# A nanobody against the molybdopterin synthase sulfur carrier subunit

A site that mixes exposed nonpolar side chains with charged ones poses a double problem: a binder must cover the former while leaving the latter with water or a polar partner. Here the target is the molybdopterin synthase sulfur carrier subunit of an Alphaproteobacteria bacterium. Its site combines the rings of F6, F61 and F77 and a nonpolar P78–P79–I80 loop with charges at R10, K59, E60, E63 and E73.

Target sequence: MNIHYFAWMREQIGKSVETESPPAHIDNIDDLLDWLTNLSPAHAEALADRTIIGVAVNKEFVEPGAKLEDGDEVALFPPITGG

Starting nanobody: QVQLVESGGGLVQAGGSLRLSCAASGRTSSIKAIGWFRQAPGKEREIVGAILFSPDRPYYADSVRGRVTISRDYAQNTVYLQMNSLKPEDTAVYYCAALLEIDYDADDFAAGFAYWGQGTQVTVSS

Folding the sequences together gives this model.
């Protein structure tokens, strides 16, 4: 799957997009965010407060519990950028 | 094409409350999010909060967190900004704006707010 980052998240992680193949049991947004958090200190810092992060899958907004499929295009973005 | 009209602004004493409305018309089924913005005299326009649709999920700026609530009336295609415990610093013109497309190639999510209302004045007296 591809993970797209926006705004200050791009700068903190150092990438605008990354391609990842999480373990098969990672099948929802919450588990994906936990897994991404453990990739590096930069990921952990960028994803520390999920209440300020919006999530889209295949260009539609979703809840953190939404199901994921292989090949999904995931976007992580701060809807409020003044933070 | 989408049209937005704000209403509910006015003069209120500090500590008071107001509810602003953002009525949407046109291709409203294409709207993915509504944002609330404000611009005080001599300041740059700033985001107050936003509500992402389907499912509805609100986000708030730190400057107003705990004092505002964004909600939606599906039948009237209207988004509300409930503001409580108002301060003179909240004095501004308030705008709503609509986001219709999520562009994964854009630098910033907020840049996608492309349709704007004309604004409603909120004045908070001390």
């Amino acid at each position: 799957m591809n993970i797209h980052y926006f705004a200050w998240m791009r700068e903190q992680i150092g990438k605008s997009v990354e391609t990842e193949s999480p373990p098969a049991h990672i099948d929802n947004i919450d588990d994906l965010l936990d897994w991404l958090t453990n990739l590096s200190p930069a990921h952990a810092e960028a994803l520390a407060d999920r209440t300020i992060i919006g999530v889209a899958v295949n260009k539609e907004f979703v809840e953190p519990g939404a199901k994921l499929e292989d090949g999904d295009e995931v976007a992580l973005f701060p809807p409020i950028t003044g933070g | 094409q989408v049209q937005l009209v704000e209403s509910g602004g006015g003069l209120v004493q500090a500590g008071g409350s107001l509810r602003l409305s953002c009525a949407a018309s046109g291709r409203t089924s294409s709207i993915k999010a509504i944002g609330w913005f404000r611009q005080a005299p001599g300041k740059e326009r700033e985001i107050v909060g936003a509500i992402l649709f389907s499912p509805d999920r609100p986000y708030y700026a730190d400057s107003v967190r705990g004092r505002v609530t964004i909600s939606r009336d599906y039948a009237q295609n209207t988004v509300y900004l409930q503001m409580n415990s108002l301060k003179p610093e909240d004095t501004a013109v308030y705008y709503c704006a609509a986001l219709l497309e999520i562009d994964y190639d854009a630098d910033d999510f907020a840049a996608g707010f492309a349709y704007w209302g004309q604004g409603t004045q909120v004045t908070v007296s001390s």

All structures here are generated by a model, and every effect on binding is predicted from them rather than measured. Numbering is sequential along each chain, not by an antibody scheme. Edits always belong to the binder, and each variant is compared with the parent, the best design so far.

## The starting footholds of the three loops

A106P, in CDR3, gives a large predicted loss. In the parent, the backbone of binder A106 hydrogen-bonds to target R10, but the variant has no reliable docking arrangement. Proline removes the amide hydrogen and restricts the backbone, which may disturb this part of the loop.

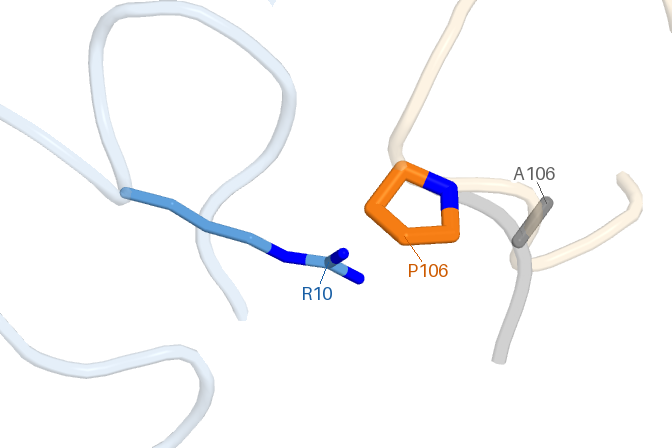
A106P near target R10, with the variant overlaid on the parent's pose; in close-ups the old side chain is gray, the new one orange and target residues blue. Dashes in these pictures mark polar contacts in a single prediction; the description keeps to bonds found in a majority of the models.

With L52Y in CDR2, predicted affinity decreases sharply. The parent's leucine rests against target F61 and F77, whereas the tyrosine variant cannot be placed with confidence. A rigid ring with a polar tip may fit poorly beside these two phenylalanines.

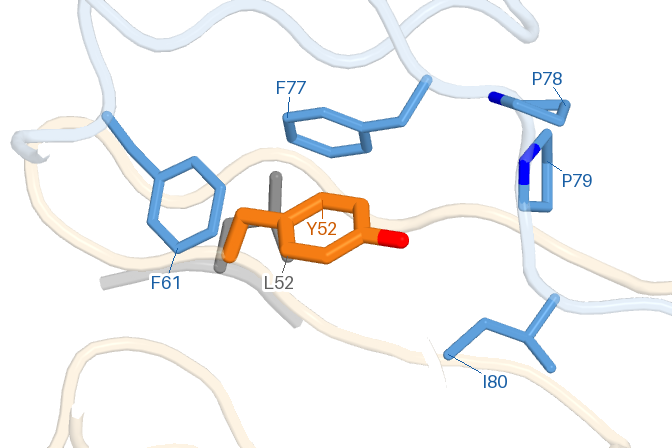
L52Y with target F61, F77 and P78–I80.

K32S and Y59N together are predicted to impair binding severely. In the parent, CDR1 K32 forms a salt bridge with target E60 and lies against F61. CDR2 Y59 covers target T51–G54, P79 and I80 and hydrogen-bonds to the I53 backbone. Both replacements are short and polar, and no dependable pose emerges to show which matters more.

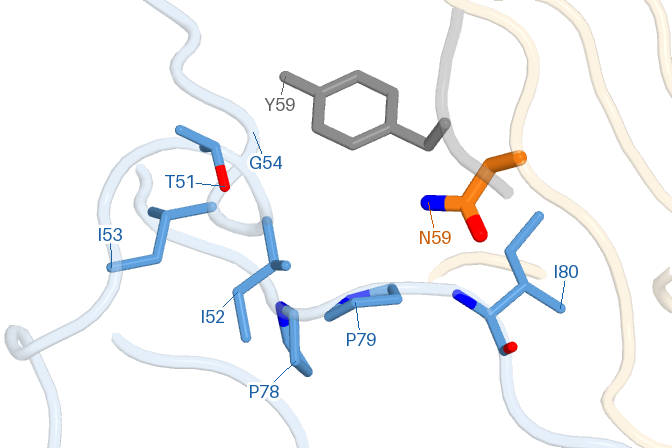
Y59N with target T51–G54 and P78–I80.

## CDR3 and the surface around target F6 and F61

Combining Y104L and G112M in CDR3 yields a predicted gain. Binder Y104 touches target H4, K59, E73 and A75 and hydrogen-bonds to the K59 and E73 backbones; leucine keeps only the packing on H4 and K59. Methionine at 112 reaches target F6, where glycine makes no lasting contact. Binder L99 also gains target F61, while CDR2 loses contacts with target F77 and T51. New nonpolar packing may outweigh the lost hydrogen bonds, though neither edit is tested alone. Both are carried forward.

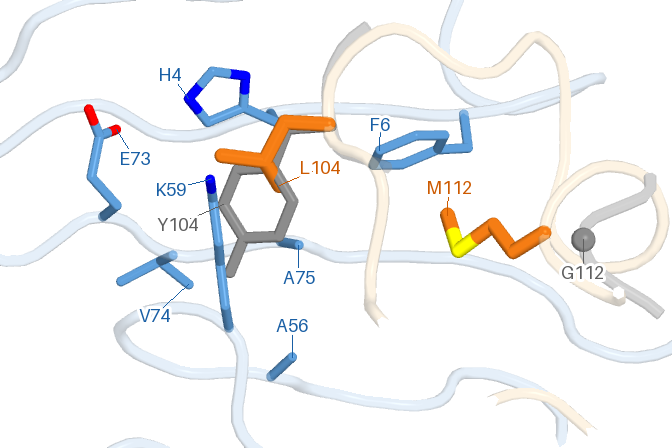
Y104L and G112M with target H4, F6, K59, E73 and A75.

F109Y, also in CDR3, leaves predicted affinity essentially unchanged. Phenylalanine lies against target F61, F77 and P79; tyrosine meets F6, F77, P78 and I80 and hydrogen-bonds to the P78 backbone. Other contacts come and go, and the backbone bond from binder D107 to target A7 is lost. The exchanges seem to cancel, and the parent keeps F109.

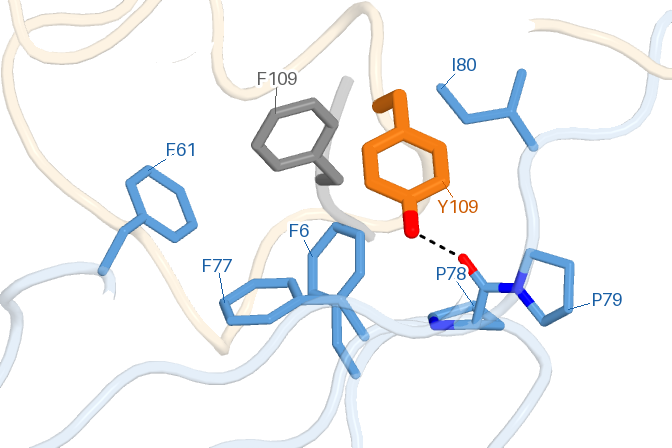
F109Y with target F6, F61, F77 and P78–I80.

The variant carrying P55I in CDR2 and I102V in CDR3 is superior by the score. Isoleucine at 55 retains proline's contacts with target V62 and E63 but leaves F61, whose backbone now hydrogen-bonds to binder S54. The smaller valine at 102 keeps target K59 and F61 and trades E60 for A56. Removing proline may let CDR2 settle into the new hydrogen bond, but the credit belongs to the pair, which enters the parent.

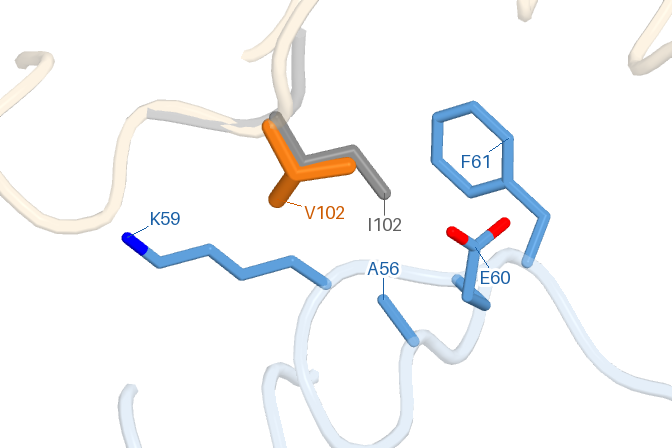
I102V with target A56, K59, E60 and F61.

Predicted affinity decreases with the CDR3 pair L99I and L104H. Leucine at 99 lies against target F61, which isoleucine only grazes. Histidine at 104 spreads beyond target H4 and K59 to A56, N58 and E73–A75, with hydrogen bonds to H4 and K59, and binder residues 105 and 106 gain contacts too. Poorer cover of target F61 or the cost of burying a polar ring could outweigh these additions.

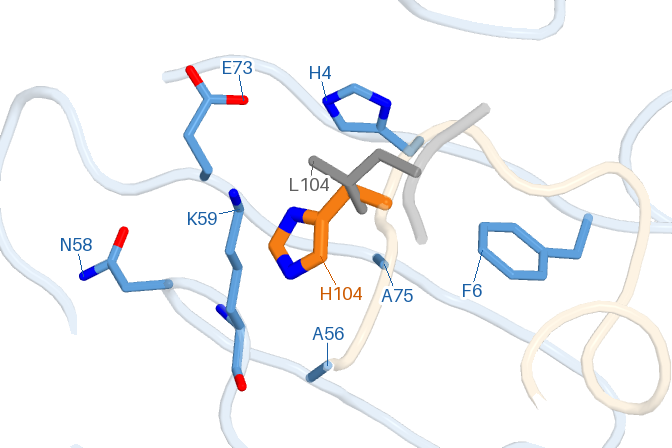
L104H with target H4, F6, A56, N58, K59, E73 and A75.

L52F with A106Y is far less likely to bind, by the model. Position 52 still touches target F61, and the backbone at 106 still bonds to target R10. Elsewhere, binder Y59 loses target I80, L104 loses K59 and F109 loses P79, despite some new contacts. The two bulky rings may shift the binder on the site.

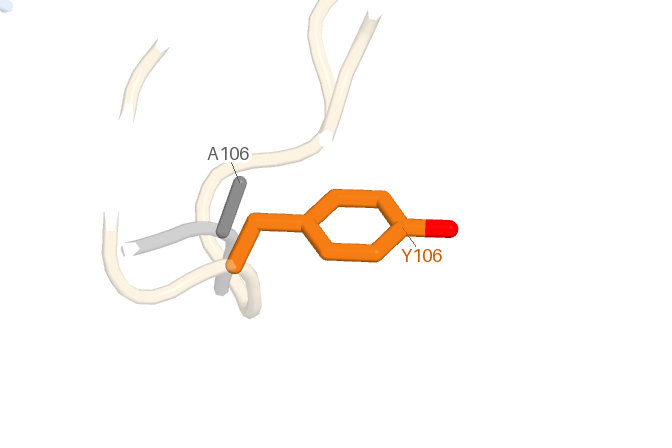
A106Y, with no target residue near enough to be drawn.

## CDR2, its neighbours and the target's P79–I80 loop

A large predicted loss follows S54N with Y59N. Asparagine at 54 preserves serine's hydrogen bond to the target F61 backbone and adds packing there. At 59, tyrosine covers target P79 and I80, but asparagine reaches only I80. Uncovering the proline is a plausible cost, since aromatic faces pack well on proline rings.

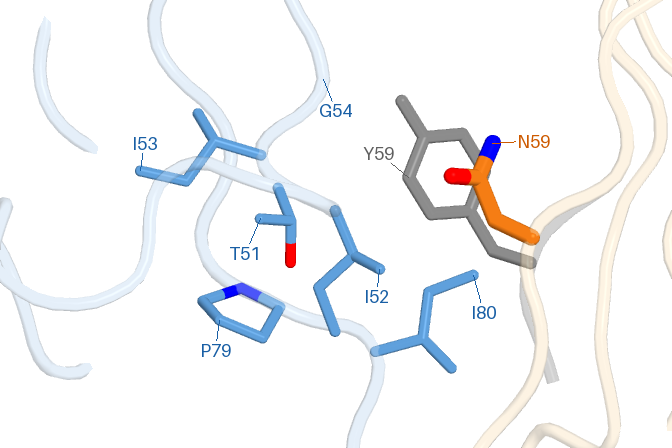
Y59N with target T51–G54, P79 and I80.

K32Y paired with R57S is markedly inferior by the score. The parent's K32 pairs with target E60 and touches F61, while its CDR2 R57 hydrogen-bonds to the target T51 backbone. Tyrosine cannot form a salt bridge, and serine has little of arginine's reach. The variant's placement is uncertain, so these explanations remain tentative.

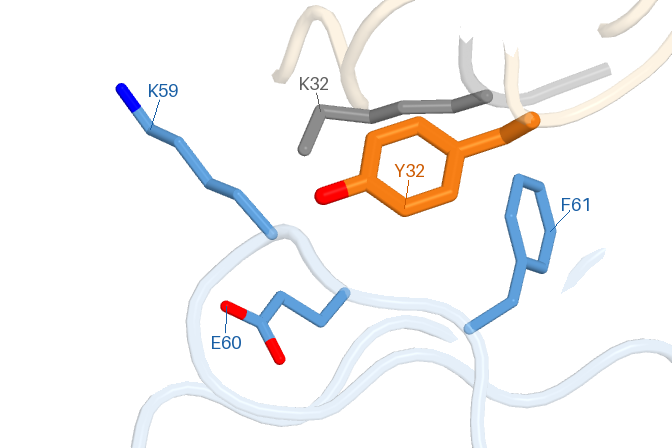
K32Y with target K59, E60 and F61.

R57P and Y59W are predicted to impair binding. Proline gives up arginine's bond to target T51 and makes no steady contact in its place. Tryptophan keeps target P79 and I80 covered and adds G54. The lost hydrogen bond may be responsible, although the larger ring could also carry a cost.

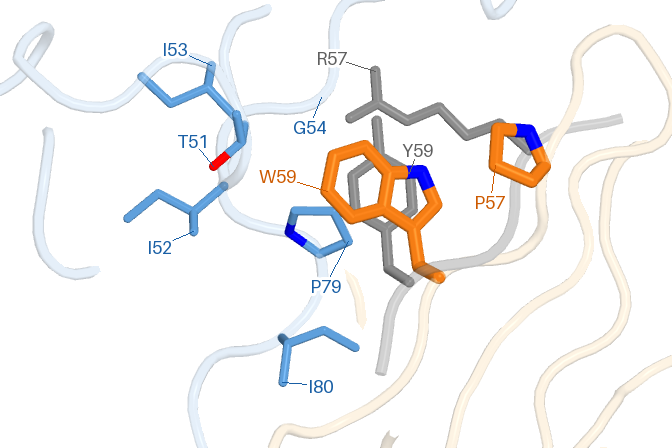
R57P and Y59W with target T51–G54, P79 and I80.

For L52V with F109W, predicted affinity decreases steeply. Valine still meets target F61, but tryptophan retains only F77 of the phenylalanine's three partners, losing F61 and P79. Binder K32 and Y59 also lose target F61 and P79, respectively, as new contacts form around target I52, G54 and I80. The larger ring may not seat in the same space, though valine's share is unknown.

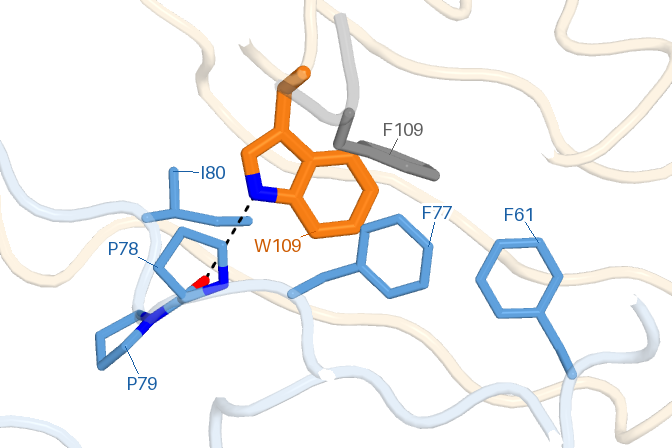
F109W with target F61, F77 and P78–I80.

Y59E together with CDR3 D103I brings a heavy predicted loss. Position 103 only brushes target F6 with either side chain. Glutamate at 59 keeps target I80 but loses P79, and binder F109 also leaves P79 while gaining I80. A carboxylate is probably a poor substitute for a ring on this nonpolar patch.

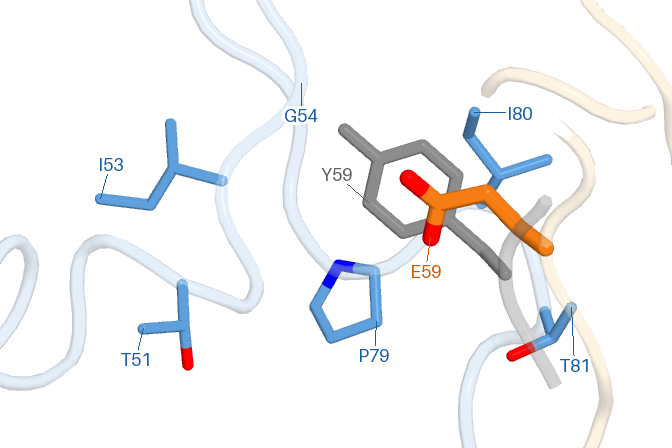
Y59E with target T51, I53, G54 and P79–T81.

## CDR1 and the aromatic contacts

I34V, in CDR1, is predicted to improve binding. Neither residue makes steady contact with the target, so the contacts do not explain the result. Removing one carbon might adjust packing within the nanobody. The parent now includes V34.

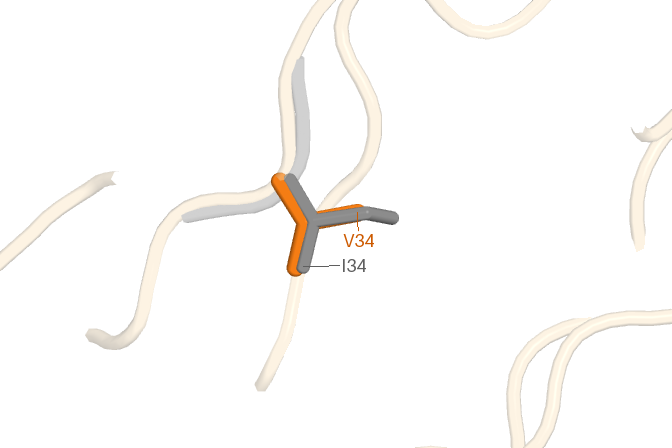
I34V, with no target residue close enough to appear.

The V102Y and F109L variant is much less likely to bind, by the model. In the parent, V102 fits against target K59 and F61, and F109 spans target F61, F77 and P79. The edits may crowd the first site and underfill the second, but there is no trustworthy pose to check this against.

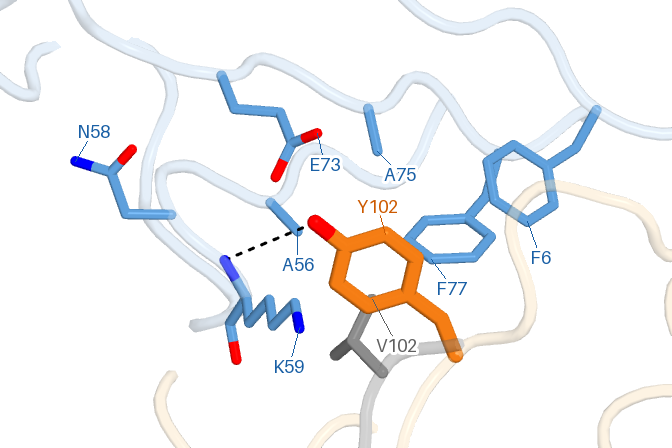
V102Y with target F6, A56, N58, K59, E73, A75 and F77.

Y59N on its own produces a large predicted loss. Asparagine again holds target I80 without P79, and binder F109 loses P79 as well. Binder R57 exchanges its bond to target T51 for a salt bridge with E63, and M112 gains target F77. This edit is damaging by itself, which suggests that the ring at 59 helps position its neighbours and could account for the earlier losses involving Y59N.

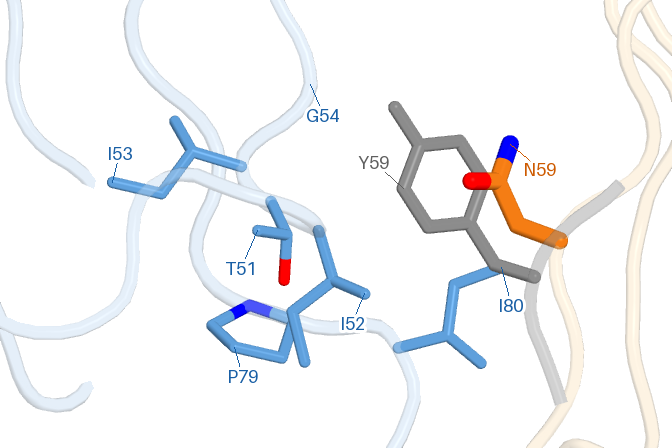
Y59N with target T51–G54, P79 and I80.

## The tip of CDR3, from target R10 to H4

With Y59F and CDR3 D107I, the variant is inferior by the score. Phenylalanine preserves the contacts with target P79 and I80 and adds I52 and I53. Isoleucine at 107 keeps the backbone bond to target A7 but forfeits aspartate's salt bridge with R10. That missing charge pair is a likely cause, though the tyrosine hydroxyl may also count.

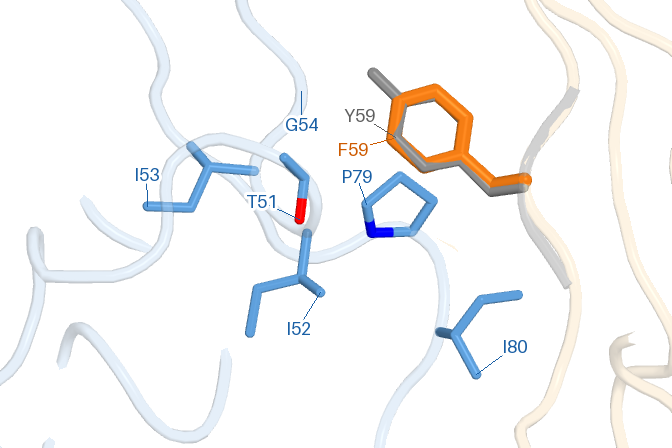
Y59F with target T51–G54, P79 and I80.

A106E and D108L are predicted to impair binding greatly. The backbone bond from position 106 to target R10 persists, but glutamate adds no salt bridge. Leucine at 108 packs against target A7, where aspartate only skims F6 and A7, and binder L104 gains target F6. These contacts offer no clear reason for so large a loss.

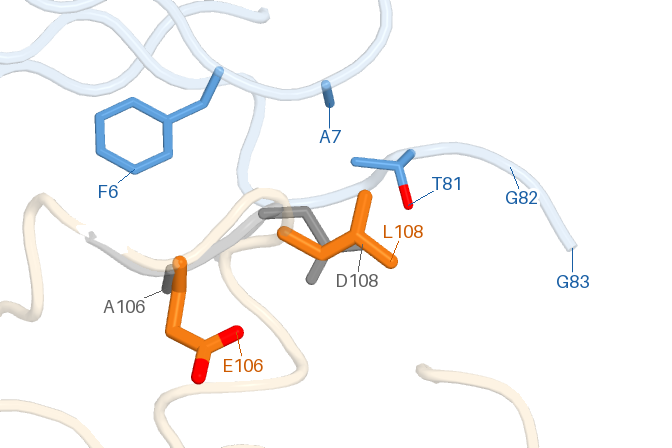
A106E and D108L with target F6, A7 and T81–G83.

Predicted affinity decreases for the CDR3 pair L104T and A110S. Leucine in this parent touches target H4, K59 and E73; threonine keeps H4 and picks up F6 but loses the other two. Binder V102 gains target A56, and position 110 has no steady contact either way. Threonine may be too short and polar for this spot, although an effect of serine on the loop cannot be excluded.

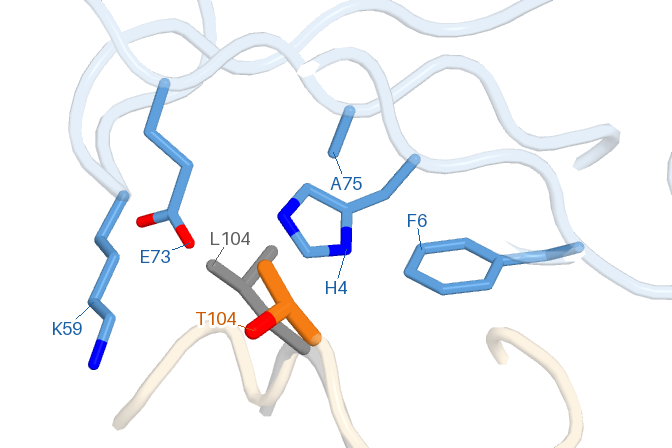
L104T with target H4, F6, K59, E73 and A75.

## What the site asks of a binder

The best design carries I34V, P55I, I102V, Y104L and G112M. It has a confidently modelled interface and a large predicted gain over the start.

Its sequence: QVQLVESGGGLVQAGGSLRLSCAASGRTSSIKAVGWFRQAPGKEREIVGAILFSIDRPYYADSVRGRVTISRDYAQNTVYLQMNSLKPEDTAVYYCAALLEVDLDADDFAAMFAYWGQGTQVTVSS

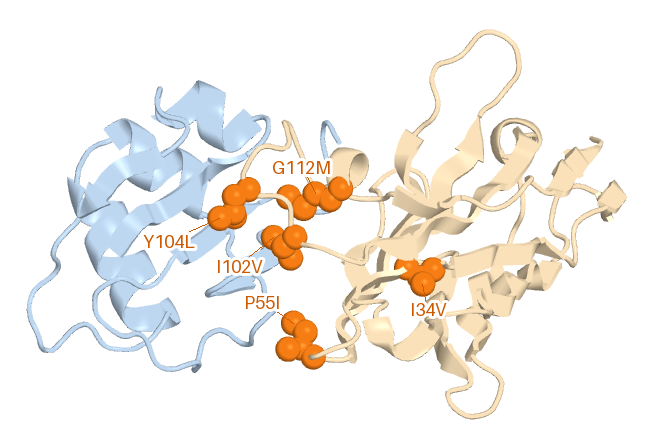
The whole complex, with the target pale blue, the binder pale orange and side chains that differ from the start as orange spheres.

The predictions favor close nonpolar cover of the target's rings. Binder L52, L99, V102 and F109 gather around target F61, F109 extends to F77 and P79, and M112 covers F6. Position 109 suits phenylalanine or tyrosine. Binder Y59 lies over target P79 and I80, with framework I47 also touching I80; variants keeping an aromatic ring at 59 lose less than those with asparagine or glutamate. Aliphatic side chains serve at binder 55, against target V62 and E63, and at 104, against target H4, K59 and E73. Valine is preferred to isoleucine at 34, away from the contacts.

Around this core, the model favors keeping the salt bridges from binder K32 to target E60 and from binder D107 to target R10. It also favors the hydrogen bonds from binder S54, R57 and D107 to the target backbone at F61, T51 and A7, and from the A106 backbone to target R10. Most of this polar evidence comes from paired edits.

The clearest things to avoid, each tested alone, are tyrosine at 52, asparagine at 59 and proline at 106. Paired edits also caution against other replacements at 52 and 106, a ring at 102, and tryptophan or leucine at 109. On this surface, extra contacts or hydrogen bonds do not by themselves raise predicted affinity.